How can an antibody grip a surface where small hydrophobic patches lie among long, charged side chains? This site on an EthD domain-containing protein from Actinomycetes spans helices, strands and a loop, mixing alanine, valine, proline and phenylalanine with arginine and glutamate. Covering its nonpolar parts risks stripping water from polar groups, which then need new partners.

Target sequence: MTARGLLIVLSDPAQGADEDEFNRWYSAVHAPEMVERGAAVSFRRLHASGVPLAPGIPELPSYAAVYEIEADTVEDVEAIQQRLDETKHLKRGMSSTLDLSSVRAAFYLPVG

Starting antibody Fv: VH: EVQLVQSGAEVKKPGSSVKVSCKASGYTSKVSFISWVRQAPGQGLEWMGEILIFLQAPYYAQKFQGRVTITADESTSTAYMELSSLRSEDTAVYYCARRIISYSENRPYWGQGTLVTVSS VL: NFMLTQPHSVSESPGKTVTISCTRSSGSIGDNSVQWYQQRPGSAPTTVIYRDSDRASGVPDRFSGSIDSSSNSASLTISGLKTEDEADYYCQSYGDSGADIVFGGGTKLTVL

In silico complex, binder last:
Amino acid sequence: MTARGLLIVLSDPAQGADEDEFNRWYSAVHAPEMVERGAAVSFRRLHASGVPLAPGIPELPSYAAVYEIEADTVEDVEAIQQRLDETKHLKRGMSSTLDLSSVRAAFYLPVG
Amino acid sequence: EVQLVQSGAEVKKPGSSVKVSCKASGYTSKVSFISWVRQAPGQGLEWMGEILIFLQAPYYAQKFQGRVTITADESTSTAYMELSSLRSEDTAVYYCARRIISYSENRPYWGQGTLVTVSS
Amino acid sequence: NFMLTQPHSVSESPGKTVTISCTRSSGSIGDNSVQWYQQRPGSAPTTVIYRDSDRASGVPDRFSGSIDSSSNSASLTISGLKTEDEADYYCQSYGDSGADIVFGGGTKLTVL
Repeated sequence: MTARGLLIVLSDPAQGADEDEFNRWYSAVHAPEMVERGAAVSFRRLHASGVPLAPGIPELPSYAAVYEIEADTVEDVEAIQQRLDETKHLKRGMSSTLDLSSVRAAFYLPVG
Repeated sequence: EVQLVQSGAEVKKPGSSVKVSCKASGYTSKVSFISWVRQAPGQGLEWMGEILIFLQAPYYAQKFQGRVTITADESTSTAYMELSSLRSEDTAVYYCARRIISYSENRPYWGQGTLVTVSS
Repeated sequence: NFMLTQPHSVSESPGKTVTISCTRSSGSIGDNSVQWYQQRPGSAPTTVIYRDSDRASGVPDRFSGSIDSSSNSASLTISGLKTEDEADYYCQSYGDSGADIVFGGGTKLTVL
């Protein structure tokens, strides 16, 4: 199956955390783990530019992880959730450099 | 099947630099790391650093910070390790090891090693 | 950072069982995956165990890996020893913040 969907995860480092450590952990450990667990086939890591689209729009978390997922349908997303459940034993603990309360995430499917 | 082929042995003088290459052949996934590990004669394995190739994101062991540079050329599937300010203690076999990450797969594959001899 | 301590050497007769230990000095052995590598003289290392207990392709089932949280250690067990098992064995794991890689000092296995 060609990867047609995305999982988009927005997050912030914990207050006072070493931002280089956060990004190293996220890129070298956390995101690759999603690939190993069968949720994604690849990923990109991006940071907020700091330039607002317009005044008054609430800010989103400073970092985006964008995962390419093999999903065209809701059923495909449910299969991804099943693989994540089946691979819980591969999950390592979350870094203390991540502000867990900042996390905003969703699966996105192709419109067409 | 992944195969890693490293550049040939080198003899270097103290104070110079060496650059070792590691080329992957065969099918590889987009998400992979190349680690560099060295082994001095009669000694154990010592991690030097790695690069997450598709992000061009190197990570270095503290001992080698400032002396090692790890780079990759994604279009040729080749990683490089450059070690500067060489001294006799840097005489070792230098290995690359590749972790290819896909569903249920995350194990290292090793190159054949590259002997670097530092002598005056 | 942390250290992984292995016995310098072990020996045992063909057909017997040997266990090689790998003790972590700080942080939890169970929170970071452990790999085991075999290196015969003059050869590059090869992977025998990854993710604590998974055998690499082609590795016989007489090789097994395990974790003991109470002693903060990992073990490689080789049953039914064969003369071709004579090699150096290294454990390897990751630092608590993720990507730092540490090898044990290595164990020389002699099959008498």

All structures and binding effects described here were predicted by computer, not measured at the bench. The prefixes H: and L: mark the antibody's heavy and light chains, each numbered sequentially, while target residues have no prefix. In each round, a script made substitutions in the baseline, the best design so far.

## Round 1: H:Leu55 and H:Tyr103

Changing H:Leu55 to Asp and H:Tyr103 to Gln was predicted to weaken binding. The leucine had rested against Phe43, and the tyrosine against Arg37, Gly38 and Arg83. Both replacements were smaller and more polar, but the variant could not be placed reliably on the target, so the cause remained unclear. The starting design stayed as the baseline.

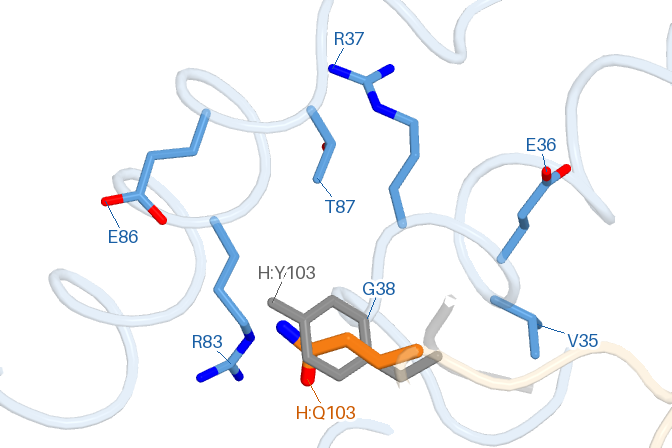
H:Tyr103 to Gln near Arg37, Gly38 and Arg83, with the old side chain gray, the new one orange and target residues blue. These views use one predicted model apiece and draw its polar contacts as dashes; the description keeps to bonds found in a majority of the models.

## Round 2: H:Phe54 and the light-chain loops

Predicted affinity hardly moved with H:Phe54 to Tyr, L:Asp31 to Glu, L:Ser33 to Asp and L:Ser97 to Ile, and none was kept.

The tyrosine retained contact with Phe43, hydrogen-bonded to its backbone and reached Ser42. The isoleucine added Trp25 to an existing contact with Glu21, while L:Glu31 only grazed Arg92, as before. L:Asp33 turned a faint contact with Arg92 into a salt bridge but also sat near the negatively charged Glu36. That repulsion may have offset the gains.

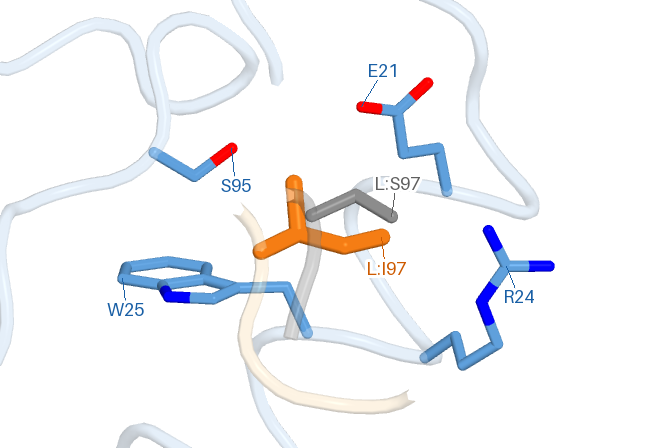
L:Ser97 to Ile, shown with Glu21, Arg24 and Trp25.

## Round 3: H:Phe54 and H:Tyr103

With H:Phe54 to His and H:Tyr103 to Phe, predicted affinity rose sharply, and both entered the baseline.

Histidine preserved the packing against Phe43 and added a hydrogen bond to its backbone, which a phenylalanine ring cannot supply. H:Phe103 lay against Arg37, Gly38 and Arg83 just as tyrosine had. A compact polar ring may have suited the strand, or shedding a hydroxyl may have eased burial, but the paired change could not separate these effects. Tyrosine had also bonded to the Phe43 backbone in round 2, so that bond alone was no guarantee of improvement.

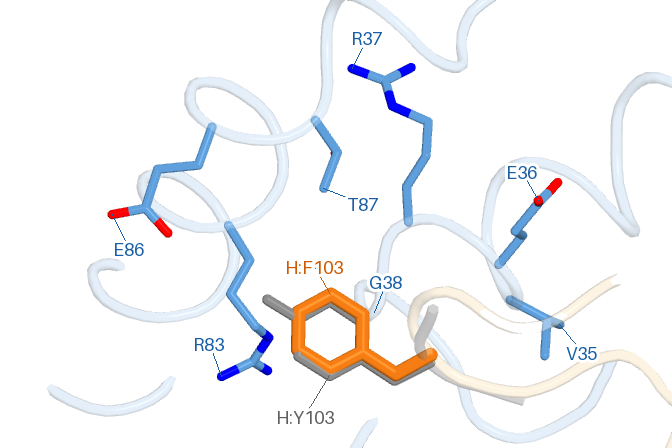
H:Tyr103 to Phe beside Arg37, Gly38 and Arg83.

## Round 4: H:Leu52 and the third heavy-chain loop

Together, H:Leu52 to Tyr, H:Ile101 to Met, H:Ser104 to Asn and H:Glu105 to His were expected to reduce affinity greatly, and were discarded.

In the baseline, H:Leu52 touched Phe43 and H:Ile101 sat against Val35 and Glu36. H:Ser104 shared a backbone hydrogen bond with Glu36, which H:Glu105 merely brushed. The variant had no dependable binding geometry. Reshaping the aliphatic contacts may have spoiled the fit, though no individual substitution could be blamed.

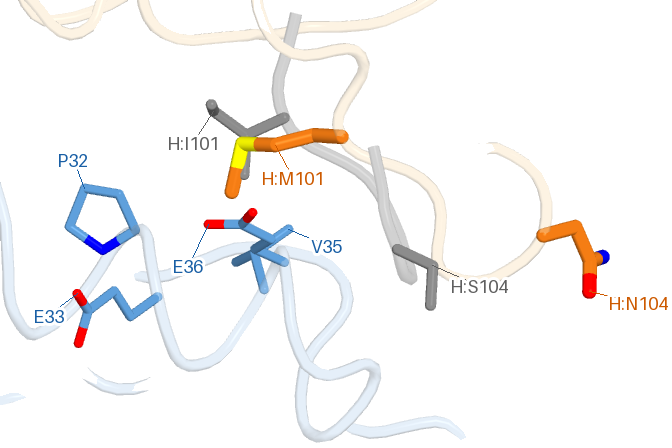
H:Ile101 to Met and H:Ser104 to Asn, with Pro32, Val35 and Glu36.

## Round 5: L:Asp31

Changing L:Asp31 to Gly left predicted affinity about level, and the baseline stood. Both residues only skimmed Arg92 and Gly93, suggesting that the carboxylate contributed little despite having an arginine nearby.

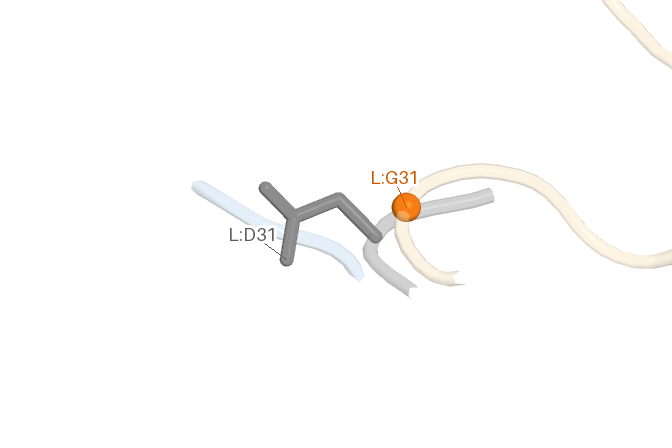
L:Asp31 to Gly, with no target residue near enough to be drawn.

## Round 6: H:Glu50 and L:Asn32

The pairing of H:Glu50 to Val with L:Asn32 to Tyr was predicted to weaken binding and was dropped. Valine lost the glutamate's marginal contact with Ala28, while tyrosine stayed at the fringe of Arg92, like the asparagine. These small differences did not explain the decline.

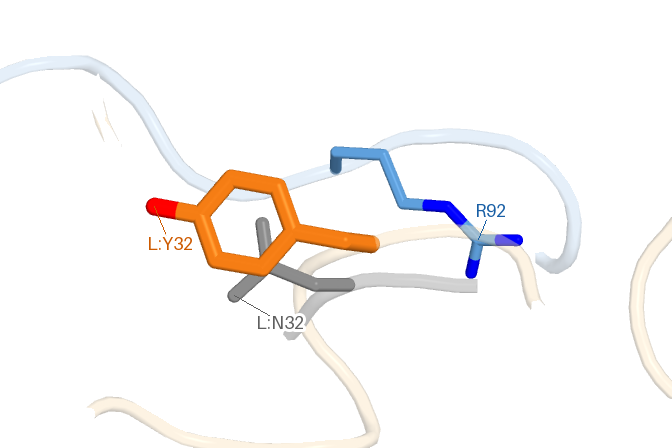
L:Asn32 to Tyr, shown with Arg92.

## Round 7: H:Phe33

After the single substitution H:Phe33 to Tyr, predicted affinity fell steeply, so phenylalanine stayed.

The ring still covered Ala28 and Pro32, and the tyrosine gained a hydrogen bond to the Ser27 backbone. Elsewhere, however, H:Tyr59 lost its contact with Ala28. Fitting a hydroxyl against this nonpolar patch may have disturbed neighboring packing or carried a cost in lost hydration. A new hydrogen bond does not always repay such costs.

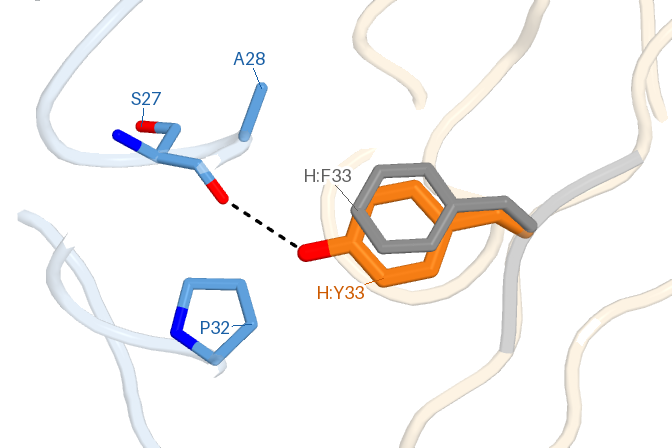
H:Phe33 to Tyr next to Ser27, Ala28 and Pro32.

## Round 8: H:Tyr59 and H:Ile101

Predicted affinity fell with H:Tyr59 to His and H:Ile101 to Leu, and neither was retained.

The smaller histidine kept Arg24 but lost Ala28, and leucine contacted Pro32 and Val35 instead of Val35 and Glu36. Although H:Leu55 gained Arg45, H:Val31 parted from Phe43, and Glu36 lost both its backbone bond with H:Ser104 and its salt bridge with L:Arg51. Modest changes in shape seemed to have loosened polar contacts well beyond the substituted positions.

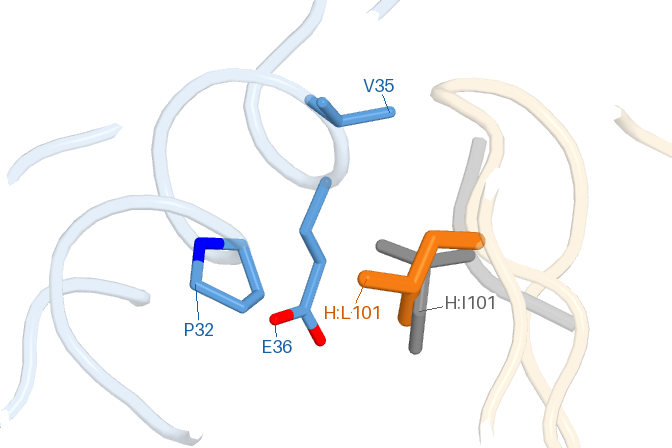
H:Ile101 to Leu alongside Pro32, Val35 and Glu36.

## Round 9: H:Leu55

On its own, H:Leu55 to Glu was expected to enhance affinity, and it joined the baseline.

Where leucine had leaned on Phe43, glutamate lay along Arg44 and hydrogen-bonded to the Arg45 backbone. H:Leu52 also gained contact with Ser27. An acidic group plausibly suited this arginine-bearing strand. The shorter aspartate of round 1 may have lacked the reach, or its companion substitution may have caused that decline.

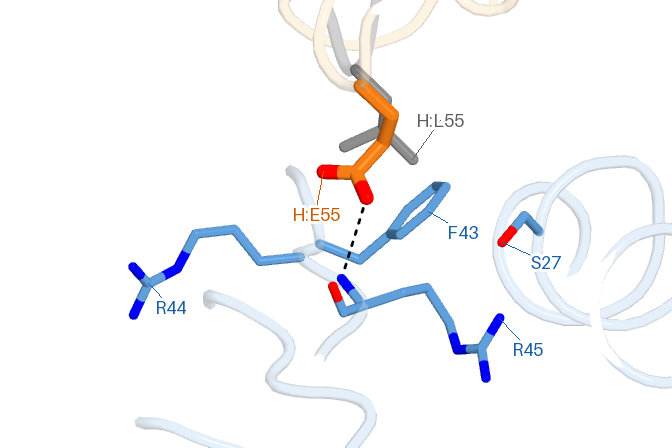
H:Leu55 to Glu, with Ser27, Phe43, Arg44 and Arg45.

## Round 10: Heavy-chain loops and L:Ser33

The combination of H:Glu55 to Leu, H:Ser102 to Asn, H:Phe103 to Tyr and L:Ser33 to Asp was predicted to weaken binding, leaving the baseline unchanged.

Leucine returned to Phe43, giving up Arg44 and the bond to Arg45. H:Asn102, like the serine, scarcely met Val35 and Glu36. H:Tyr103 added Thr87 to the ring's contacts, and L:Asp33 formed a salt bridge with Arg92 where serine had no lasting partner. Given round 9, losing the glutamate probably outweighed these additions.

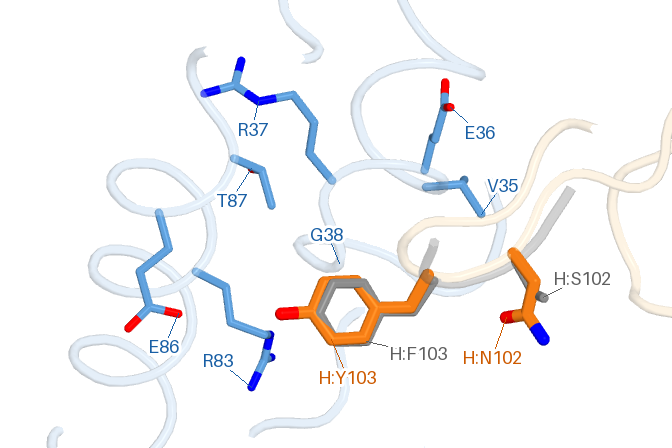
H:Phe103 to Tyr and H:Ser102 to Asn near Val35, Glu36, Arg37, Arg83 and Thr87.

## Round 11: H:Phe103 and L:Ala99

H:Phe103 to Tyr and L:Ala99 to Ser made little difference to predicted affinity and were not adopted. Either ring covered Arg37, Gly38 and Arg83, while serine traded alanine's packing against Arg24 for glancing contacts with Arg24, Ala28 and Val29. The apparent tolerance for tyrosine hinted that H:His54 had mattered more in round 3, although neither round isolated it.

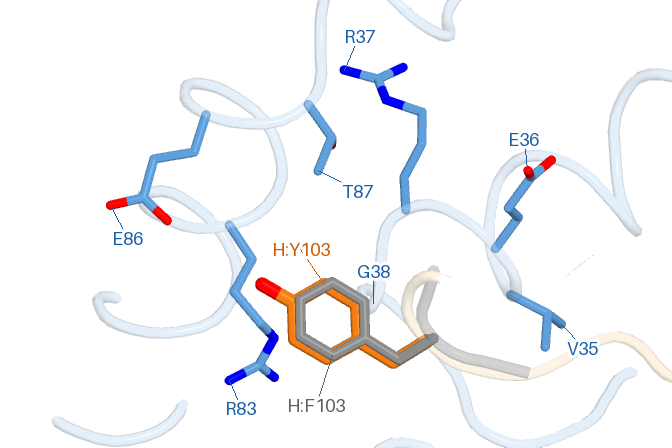
H:Phe103 to Tyr, shown with Arg37, Gly38 and Arg83.

## Round 12: Loops of both chains

H:Ser104 to Asn, H:Glu105 to Ser, L:Ser33 to Tyr and L:Ala99 to Leu were together predicted to strengthen binding, and all were carried forward.

H:Asn104 preserved the backbone bond with Glu36. H:Ser105 remained at the margin of that residue, but without glutamate's like charge. L:Tyr33 reached Lys91, which serine had not, and L:Leu99 added Val29 to the contact with Arg24, while H:Val31 lost touch with Val35. Broader light-chain packing and reduced repulsion were both plausible contributors.

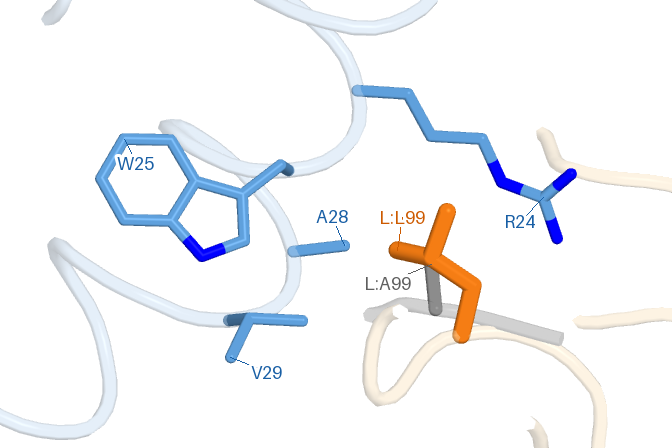
L:Ala99 to Leu beside Arg24, Trp25, Ala28 and Val29.

## Round 13: H:His54 and L:Leu99

Following H:His54 to Trp and L:Leu99 to Ile, predicted affinity fell substantially, and the baseline held.

Tryptophan touched Pro32 and Phe43 but lacked histidine's backbone bond, and isoleucine kept Arg24 while exchanging Val29 for Ala28. H:Glu55 lost its packing and a salt bridge with Arg44, bonding to Ser27 instead. H:Leu52 shifted from Phe43 to Ala28, and H:Val31 regained Val35. The bulky indole may have pushed its loop away from the strand, though it was not tested alone.

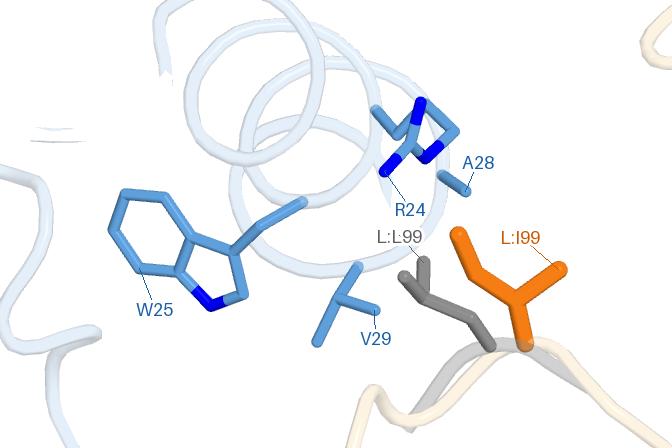
L:Leu99 to Ile, with Arg24, Ala28 and Val29.

## Round 14: H:Leu52, H:Ile101 and light-chain glycines

Introducing H:Leu52 to Trp, H:Ile101 to Arg, L:Gly95 to Tyr and L:Gly98 to Tyr was expected to reduce affinity severely, and the set was rejected.

The leucine had fitted against Ser27 and Phe43, and the isoleucine against Pro32, Val35 and Glu36. L:Gly95 had no consistent target contact, and L:Gly98 only brushed Val29 and Arg92. No trustworthy arrangement emerged for the variant. Every replacement was larger, so crowding was a possible cause, as was placing a charge on a largely nonpolar patch.

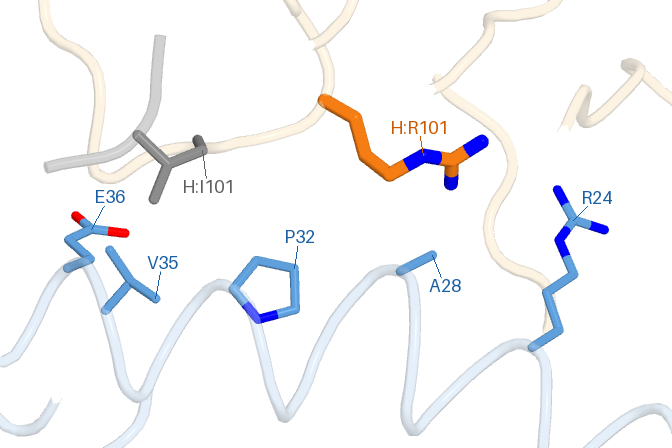
H:Ile101 to Arg, with the variant laid onto the earlier design's pose near Pro32, Val35 and Glu36.

## The resulting design

The best design came from round 12, with predicted affinity far above that of the start. It carried H:His54, H:Glu55, H:Phe103, H:Asn104, H:Ser105, L:Tyr33 and L:Leu99.

Final sequence: VH: EVQLVQSGAEVKKPGSSVKVSCKASGYTSKVSFISWVRQAPGQGLEWMGEILIHEQAPYYAQKFQGRVTITADESTSTAYMELSSLRSEDTAVYYCARRIISFNSNRPYWGQGTLVTVSS VL: NFMLTQPHSVSESPGKTVTISCTRSSGSIGDNYVQWYQQRPGSAPTTVIYRDSDRASGVPDRFSGSIDSSSNSASLTISGLKTEDEADYYCQSYGDSGLDIVFGGGTKLTVL

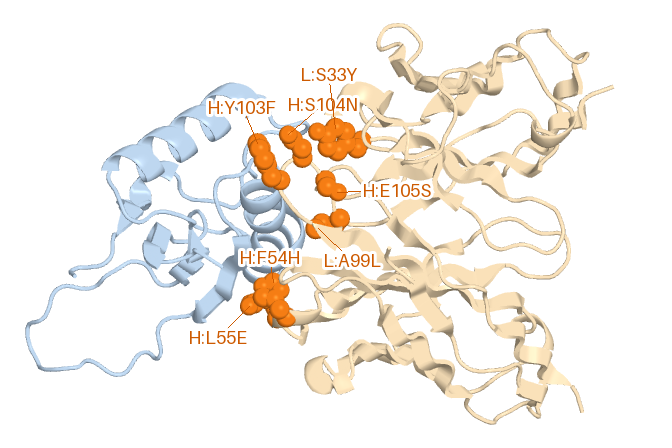
The final complex, with the target pale blue, the antibody pale orange and side chains that differ from the start as orange spheres.

## What the predictions favored

Along the strand from Phe43 to Arg45, the predictions favored side chains that combined packing with backbone hydrogen bonds: a compact polar ring at H:His54 and a long acidic chain at H:Glu55. Only the glutamate's benefit was shown in isolation.

Around the helical patch of Ala28, Pro32 and Val35, they favored nonpolar H:Phe33 and H:Ile101, flanked by H:Leu52 and H:Tyr59. An aromatic ring at H:Phe103 covered Arg37, Gly38 and Arg83, with tyrosine apparently tolerated. Glu36 was held by the H:Asn104 backbone, H:Asn106 and the positive charge of L:Arg51.

Elsewhere, the preferred design set L:Tyr33 against Lys91 and L:Leu99 against Arg24 and Val29. Salt bridges joined L:Asp52 to Lys91, L:Asp100 to Arg24 and H:Lys30 to Glu68.

The clearest thing to avoid was a hydroxyl on H:Phe33. Large rings replacing H:Leu52, tryptophan replacing H:His54 and every tested replacement of H:Ile101 also accompanied predicted losses, though always alongside other substitutions. Overall, the predictions favored new contacts that left the existing hold on the strand, Ala28 and Glu36 intact.